Side-chain replacements in a nanobody designed against a Myxococcia sulfurylase

The target is a sulfurylase from Myxococcia, possibly a single domain of the protein. Its site spans helices and loops, combining nonpolar and aromatic side chains with several acidic ones.

Target sequence: MRTRRWLLGDLVIPQDILDDVDAHAREAYPGESCGLLSGPAGDPRAITSGRRVANLADRYHKLDPETYPRTSKDAYIIDGMLMQRALEDGDAGGVPVKVIYHSHCDCGAYFSKEDQLVAAPDGTPVLPVVYLVTSVRAGGVVDDHKLFVFKDGEWVEGPFLVADRPSMM

Starting nanobody (VHH) sequence: QVQLVESGGGLVQAGGSLRLSCVVSGSVSSFYRMGWYRQAPGKQRELVAAIVTKTITQYVDSVKGRFTISKDNAKKTVYLQMNSLKPEDTADYFCNLLDLDSPNGSVWGQGTQVTVSS

In silico complex, binder last:
């Protein structure tokens, strides 16, 4: 049965797209950045576009700090309407969302218990995506990227490659 | 408060079909997963099918090809079309909503009985 094979990781992320992910992390620092990476369903390894998304953690915290005690310093929240539409449009257009990315500020690129609860609230992933975490430090220093996949009941680091794209003529 | 009301259960002969409906009332975010779970006597409750979008669905292996989950966002309703029913499908069927924007978790319906006779 052929399915969403990017769930195994093994992605090829173009250097220019990863550069934009890093730029987004530096621009959002000392808050977390977040966004989406997409690519054709017919080429599971391919990533062809990225989309920056607003991190709503500070807004939710301000409106209801009891329910949302964390801020953009250590959490991210993507607008639900945006996420629903991005998933639907990607699938309908044959270019599904494959990766949700976010940054960690002044700490390593790990998949925290909070990240795991967002991805799999009852122990099983709710979305057919993998997660890219970028570590960004003071001074705009991006020093790590890790891709996290769900395998055998656990979140583990999965493989990916970075490759240059040909220059446009 | 969010409430879930199931309907469409009943008695059907093996090989027959039923369509379950679950209506969501109250205020819910725009990003949620709907699911159908079932519980047969003496067994643990199990996921049968779940849906986030038209193309992001899950099914337990035993119902694949026979059951179809769908949702109508305008009516705030999720459906489970159950075809080629077997006696093993006999259970209480429960609707579940998992709000993906909220840490407050899930809501359950009260259930609807499906009985498949041989």
């Amino acid at each position: 049965m052929r399915t969403r094979r990017w769930l195994l990781g093994d992605l090829v992320i173009p250097q220019d797209i990863l550069d934009d992910v890093d730029a987004h992390a530096r621009e959002a620092y000392p808050g977390e950045s977040c966004g989406l990476l997409s690519g054709p369903a017919g080429d599971p390894r391919a990533i062809t576009s990225g989309r920056r998304v607003a991190n709503l953690a500070d807004r939710y915290h301000k409106l209801d700090p009891e329910t949302y005690p964390r801020t953009s310093k250590d959490a991210y929240i993507i607008d639900g309407m945006l996420m629903q539409r991005a998933l639907e449009d990607g699938d309908a257009g044959g270019v599904p969302v494959k990766v949700i990315y976010h940054s960690h500020c002044d700490c390593g690129a790990y998949f925290s218990k909070e990240d795991q609860l967002v991805a799999a609230p009852d122990g099983t992933p709710v979305l057919p995506v993998v997660y890219l975490v970028t570590s960004v430090r003071a001074g705009g220093v991006v020093d790590d990227h890790k891709l996290f996949v769900f395998k055998d009941g656990e979140w583990v680091e999965g493989p990916f490659l970075v490759a240059d794209r040909p220059s446009m003529m | 408060q969010v409430q879930l009301v199931e309907s469409g259960g009943g008695l059907v002969q093996a090989g027959g079909s039923l369509r379950l409906s679950c209506v969501v009332s109250g205020s819910v975010s725009s990003f949620y997963r709907m699911g159908w779970y079932r519980q047969a006597p003496g067994k643990q409750r199990e996921l049968v099918a779940a849906i986030v979008t038209k193309t992001i669905t899950q099914y337990v292996d035993s119902v694949k090809g026979r059951f179809t989950i769908s949702k109508d966002n305008a009516k705030k309703t999720v459906y489970l079309q159950m075809n080629s029913l077997k006696p093993e499908d006999t259970a209480d069927y429960f609707c579940n909503l998992l709000d993906l924007d909220s840490p407050n978790g899930s809501v359950w319906g009260q259930g609807t009985q499906v009985t498949v006779s041989s």

Numbering is sequential along each chain and follows no antibody scheme. All structures and effects described here come from computational prediction, and none has been measured. Each variant is built on the running best, initially the starting nanobody, and compared with it.

The first variant is Y32S+R33M+M34I, in CDR1. Binder Arg33 forms a salt bridge with target Asp122, while its neighbours Tyr32 and Met34 have no consistent target contact. When these replacements are applied, predicted binding weakens greatly, and the binder can no longer be placed reliably. Loss of the salt bridge is a plausible cause, although the flanking replacements could also disturb the loop.

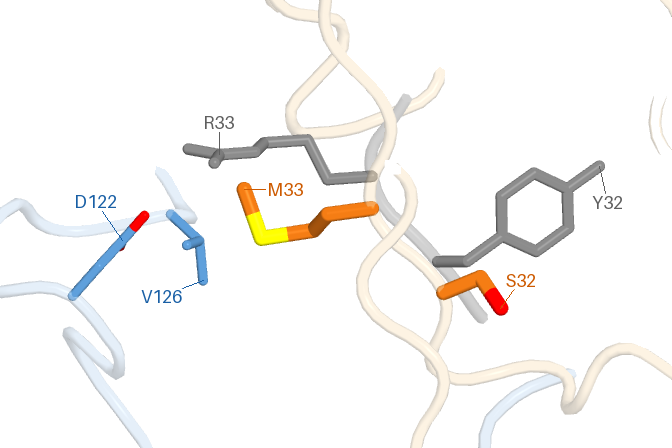
R33M and Y32S are laid onto the earlier pose near target Asp122 and Val126, with old side chains gray, new ones orange and target residues blue. Throughout, dashed lines are the polar contacts of just the one model drawn; the text goes by what most predictions agree on, which may be fewer bonds.

In S30L+P103T, CDR1 Ser30 initially grazes target Gly80, Met81 and Gln84, and CDR3 Pro103 rests against target Thr67 and Tyr68. Against the running best, the pair is predicted to give a much poorer binder. Leu30 only brushes target Tyr60 and Gly80, and Thr103 skims target Glu114. Binder Ser102 and Asn104 take over the proline's partners, but binder Phe31 loses target Gln84. The loops may have settled into a poorer fit, with neither replacement separately accountable.

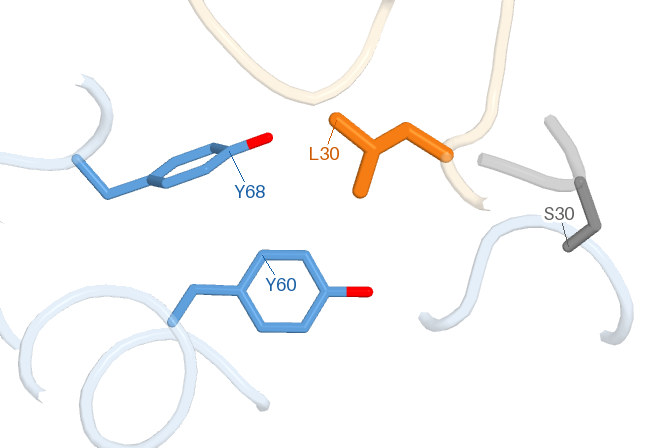
S30L is shown with target Tyr60 and Tyr68, with the old binder laid onto the new pose.

F31L replaces a CDR1 ring that lies against target Gly80, Met83, Gln84, Leu87 and Leu127. Put simply, it is expected to make the binder stick less tightly. Leucine keeps the first three partners but falls short of Leu87 and Leu127. Hydrophobic character alone therefore seems insufficient, as this patch apparently needs the reach and breadth of the ring.

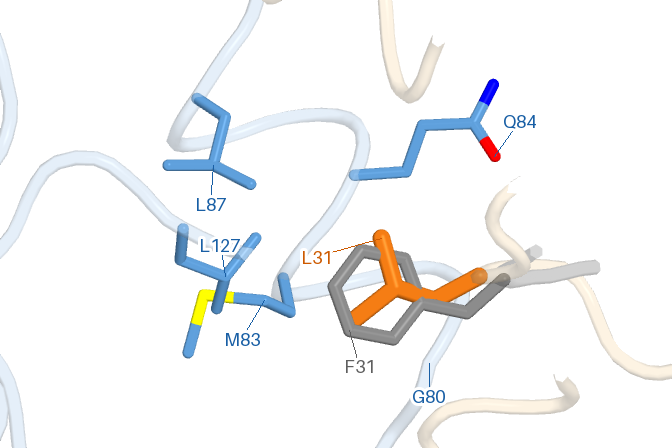
F31L is shown among target Gly80, Met83, Gln84, Leu87 and Leu127.

S30Q+T55H+P103V alters binder Ser30 and Pro103 again, along with CDR2 Thr55, which hydrogen-bonds to target Asp91 and, through its backbone, to target Arg4. This variant shows a large loss in computed affinity. His55 keeps the backbone bond and still touches Asp91, but no longer hydrogen-bonds to it, while Val103 merely grazes target Val118. Binder Gln30 now meets target Met81, and framework Tyr37 bonds to target Asp122. These additions presumably cannot offset the lost hydrogen bond, the lost proline or both.

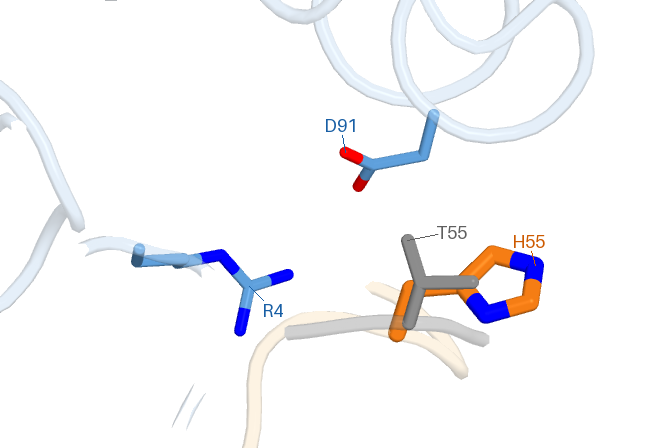
T55H is shown beside target Arg4 and Asp91.

D101E lengthens a CDR3 residue whose backbone hydrogen-bonds to target Tyr68. The predicted binding outcome, relative to the running best, is a gain, and the replacement is carried forward. Glu101 lies against target Tyr60 and Gly80, hydrogen-bonding to the tyrosine and to the glycine backbone. Reaching this surface appears to outweigh both the nearby like charge of target Asp79 and the departure of binder Pro103 from target Thr67 and Tyr68.

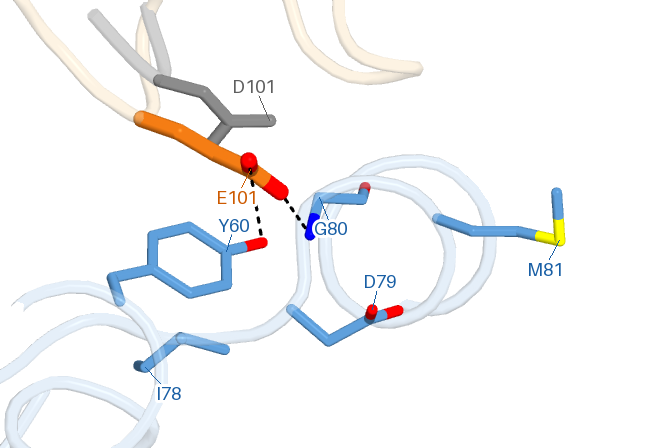
D101E is shown with target Tyr60, Asp79 and Gly80.

I56F enlarges a CDR2 side chain seated against target Leu87 and Pro128. When it is applied, modelled binding weakens. The ring contacts target Arg4, Val126, Leu127 and Pro128 but leaves Leu87, and binder Gln58 gains a hydrogen bond to the backbone of target Pro125. A wider spread of contacts does not help here, perhaps because the compact isoleucine fits better beside Leu87.

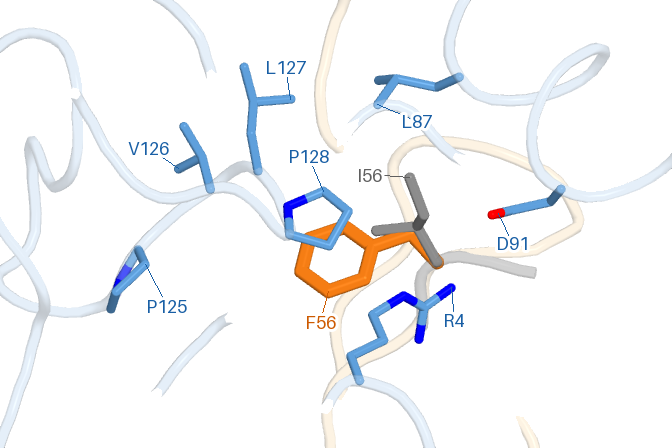
I56F is shown with target Arg4, Leu87 and Pro125 through Pro128.

F31A+T53H+T55Y replaces the binder's Phe31 ring on the nonpolar patch, Thr53 against target Glu88, and Thr55 at target Arg4 and Asp91. Against the running best, it is predicted to leave a far poorer binder, and no dependable binding geometry emerges. Removing the ring is a likely contributor, given F31L, but two bulkier CDR2 residues could also interfere.

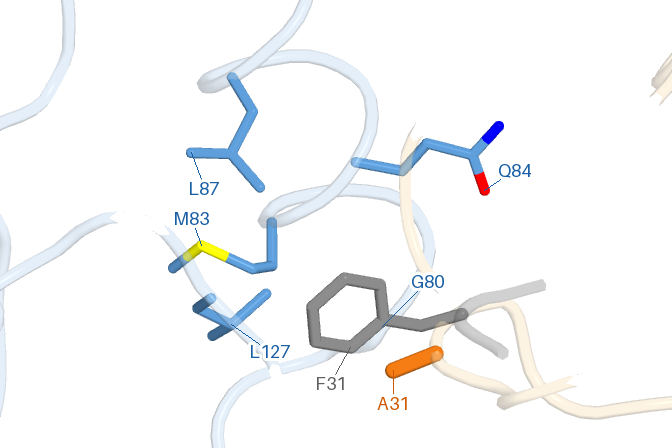
F31A is shown among target Gly80, Met83, Gln84, Leu87 and Leu127.

F31T+E101K exchanges the same ring and reverses the charge of binder Glu101, the partner of target Tyr60 and Gly80. Put simply, the binder is expected to stick much less tightly. It shifts on the target, where Thr31 retains only Met83 and Lys101 moves to Tyr76 and Ile77. Binder Ser29 takes up target Tyr60 and Gly80, while binder Val52 loses its backbone bond to target Gln84. Poor coverage of the nonpolar patch probably contributes, but the lysine's effect cannot be separated.

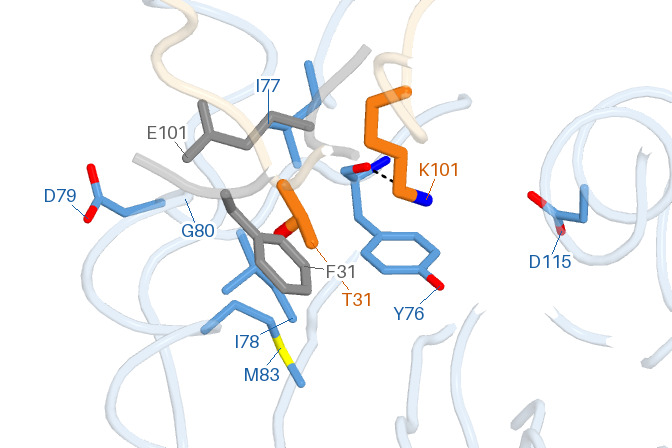
E101K and F31T are shown near target Tyr76, Ile77 and Met83, with the old binder laid onto the new pose.

T55P+L98Q changes binder Thr55, bonded to target Arg4 and Asp91, and CDR3 Leu98, which rests on target Pro121. The variant shows a large drop in predicted affinity. Pro55 keeps the Arg4 bond and touches target Glu88 and Asp91, but has no hydroxyl to offer the aspartate. Gln98 still meets Pro121, and the bond from binder Val52 to target Gln84 disappears. Lost CDR2 hydrogen bonds or a polar residue on a nonpolar contact could each be responsible.

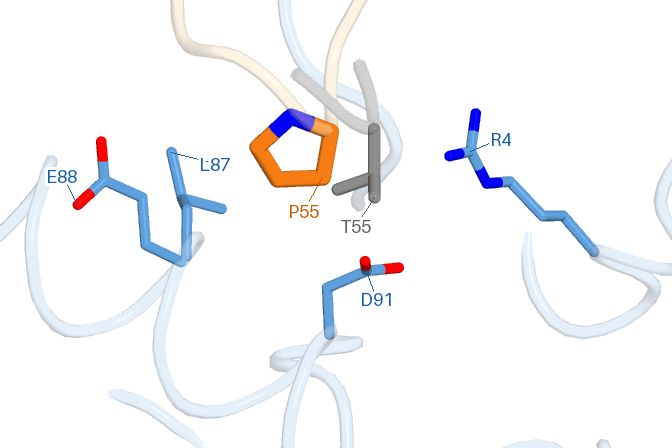
T55P is shown with target Arg4, Leu87, Glu88 and Asp91.

S102N+N104R+S106R lies in CDR3, where Ser102 touches target Tyr68 and the other two residues lack stable partners. The computed binding outcome is a gain, and all three replacements enter the running best. Asn102 stays on Tyr68, Arg104 forms a salt bridge with target Glu114, and Arg106 forms another with target Asp122. Binder Pro103 and Arg104 also settle against target Leu117. Long, positively charged side chains seem well matched to this acidic region, although this variant does not separate their contributions.

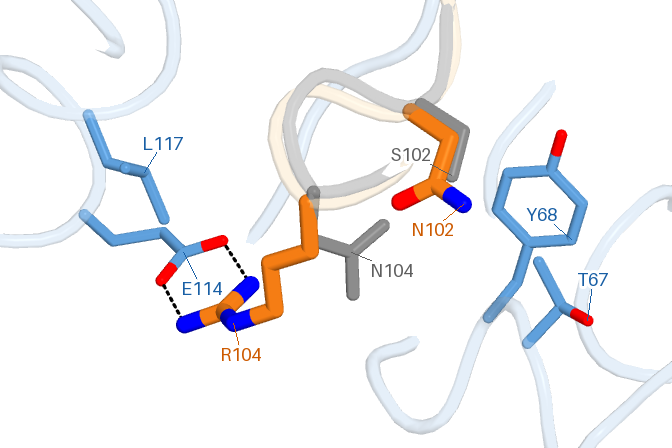
S102N and N104R are shown with target Thr67, Tyr68, Glu114 and Leu117.

R106Y replaces the CDR3 arginine paired with target Asp122. When it is applied, binding is expected to weaken. The tyrosine scarcely contacts Asp122, and binder Val52 loses its bond to target Gln84, although binder Thr53 gains target Leu87. This single replacement suggests that the charge pair matters and that a neutral ring cannot stand in for it.

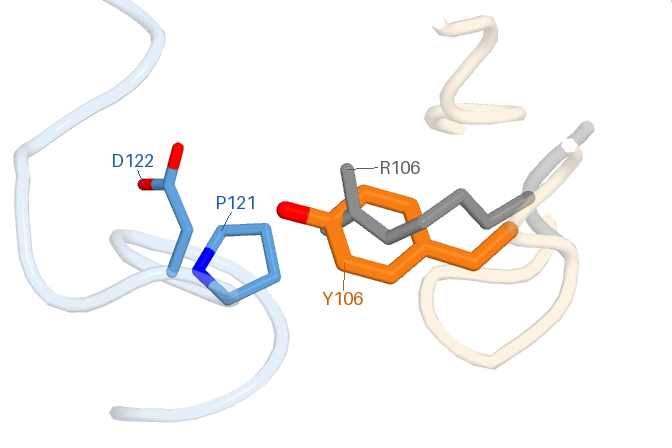
R106Y is shown beside target Pro121 and Asp122.

E101V puts a small nonpolar residue where binder Glu101 hydrogen-bonds to target Tyr60 and Gly80. Against the running best, predicted binding is about unchanged, and the glutamate stays. Valine gives up the hydrogen bonds but still leans on Tyr60 and brings no negative charge near target Asp79. These effects may cancel, or contact with Tyr60 may be what chiefly matters.

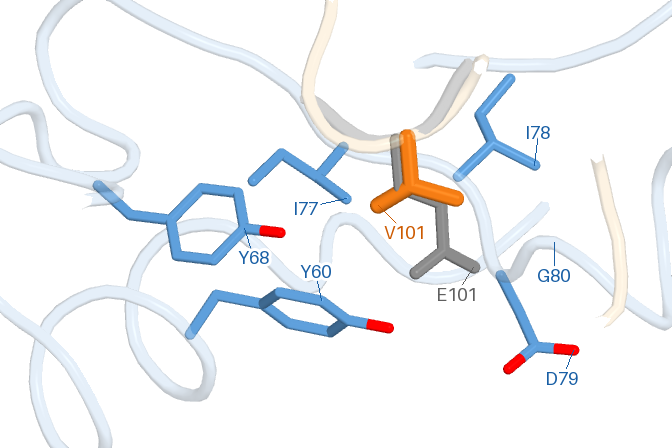
E101V is shown with target Tyr60, Tyr68, Asp79 and Gly80.

K54E reverses the charge of a CDR2 residue with no persistent target contact. Put simply, the binder is expected to stick about as before, and the replacement is not kept. The glutamate also finds no partner, which probably explains why charge matters little here.

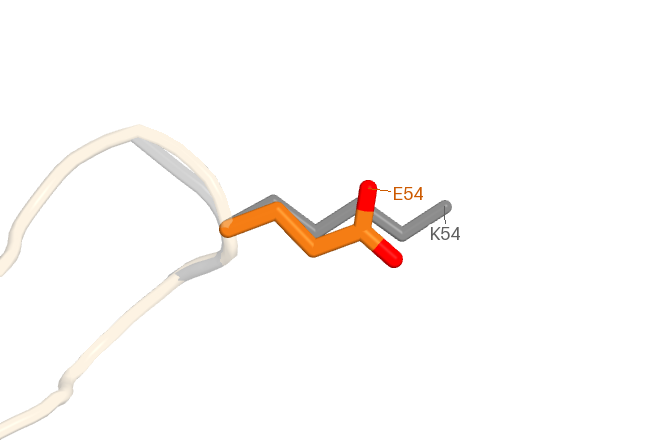
K54E is shown with no target residue near enough to draw.

S29P+E101V combines a replacement at CDR1 Ser29, which has no regular target partner, with valine in place of the glutamate at target Tyr60 and Gly80. The variant shows a gain in computed affinity, and both replacements are carried forward. Val101 contacts target Tyr60 and Tyr68, and binder Asn102 adds target Thr67. Since E101V alone is about neutral, the gain appears to depend on Pro29, by itself or together with the valine. Pro29 has no lasting target contact to explain this, though it may stiffen CDR1 in a suitable shape.

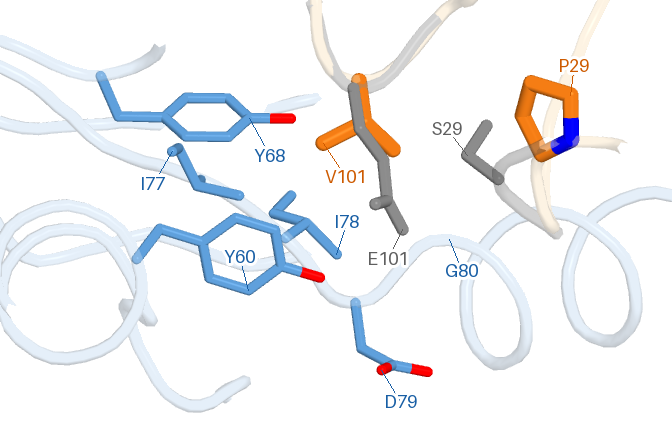
E101V and S29P are shown with target Tyr60, Tyr68 and Ile77 through Gly80.

L98F+V101T+N102F alters the CDR3 contacts of Leu98 with target Pro121, Val101 with target Tyr60 and Tyr68, and Asn102 with target Thr67 and Tyr68. The predicted binding outcome, relative to the running best, is a loss. Both phenylalanines keep their predecessors' partners, but Thr101 only skims the target around Tyr60. Among other losses, binder Arg104 gives up its salt bridge to target Glu114 and binder Pro103 leaves target Pro121. Added bulk or the more polar threonine may unseat the loop.

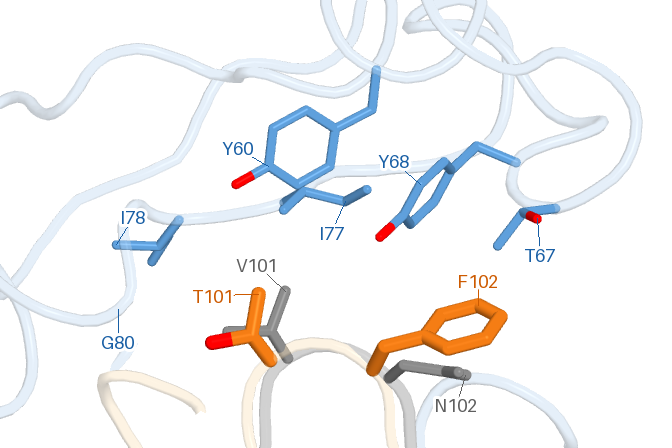
V101T and N102F are shown with target Tyr60, Thr67 and Tyr68.

The best design overall carries S29P+D101V+S102N+N104R+S106R. It is predicted to bind far better than the starting nanobody, and its interface is modelled with confidence.

Final sequence: QVQLVESGGGLVQAGGSLRLSCVVSGSVPSFYRMGWYRQAPGKQRELVAAIVTKTITQYVDSVKGRFTISKDNAKKTVYLQMNSLKPEDTADYFCNLLDLVNPRGRVWGQGTQVTVSS

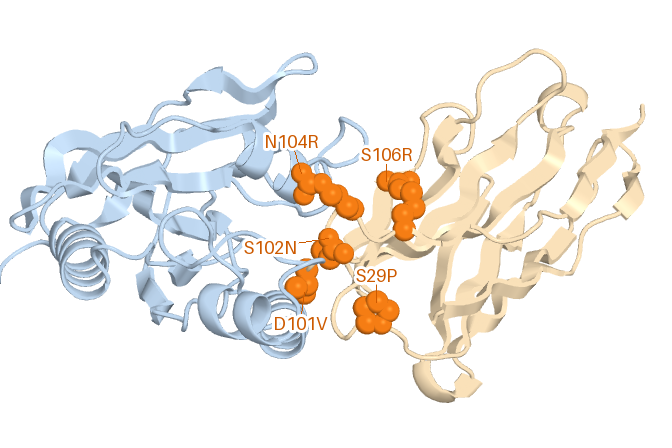
The final complex is shown with the target pale blue, the binder pale orange and side chains that differ from the start as orange spheres.

For this target, the predictions favor a broad aromatic side chain at binder position 31, covering the patch around target Met83, Leu87 and Leu127, and the compact Ile56 beside target Leu87 and Pro128. They also favor arginines facing the acidic region, with binder Arg33 and Arg106 at target Asp122 and binder Arg104 at target Glu114, although only Arg106 is tested alone. Binder position 101 does best when it lies against target Tyr60, as either glutamate or valine can, and valine paired with binder Pro29 does better still. Binder Thr55, whose hydroxyl can bond to target Asp91, appears worth keeping, as do binder Leu98 and Pro103 against target Pro121, on the weaker evidence of combined replacements. The predictions argue against shrinking binder Phe31, putting a ring in place of binder Ile56 or Arg106, or giving up hydrogen bonds and salt bridges to the target's acidic residues.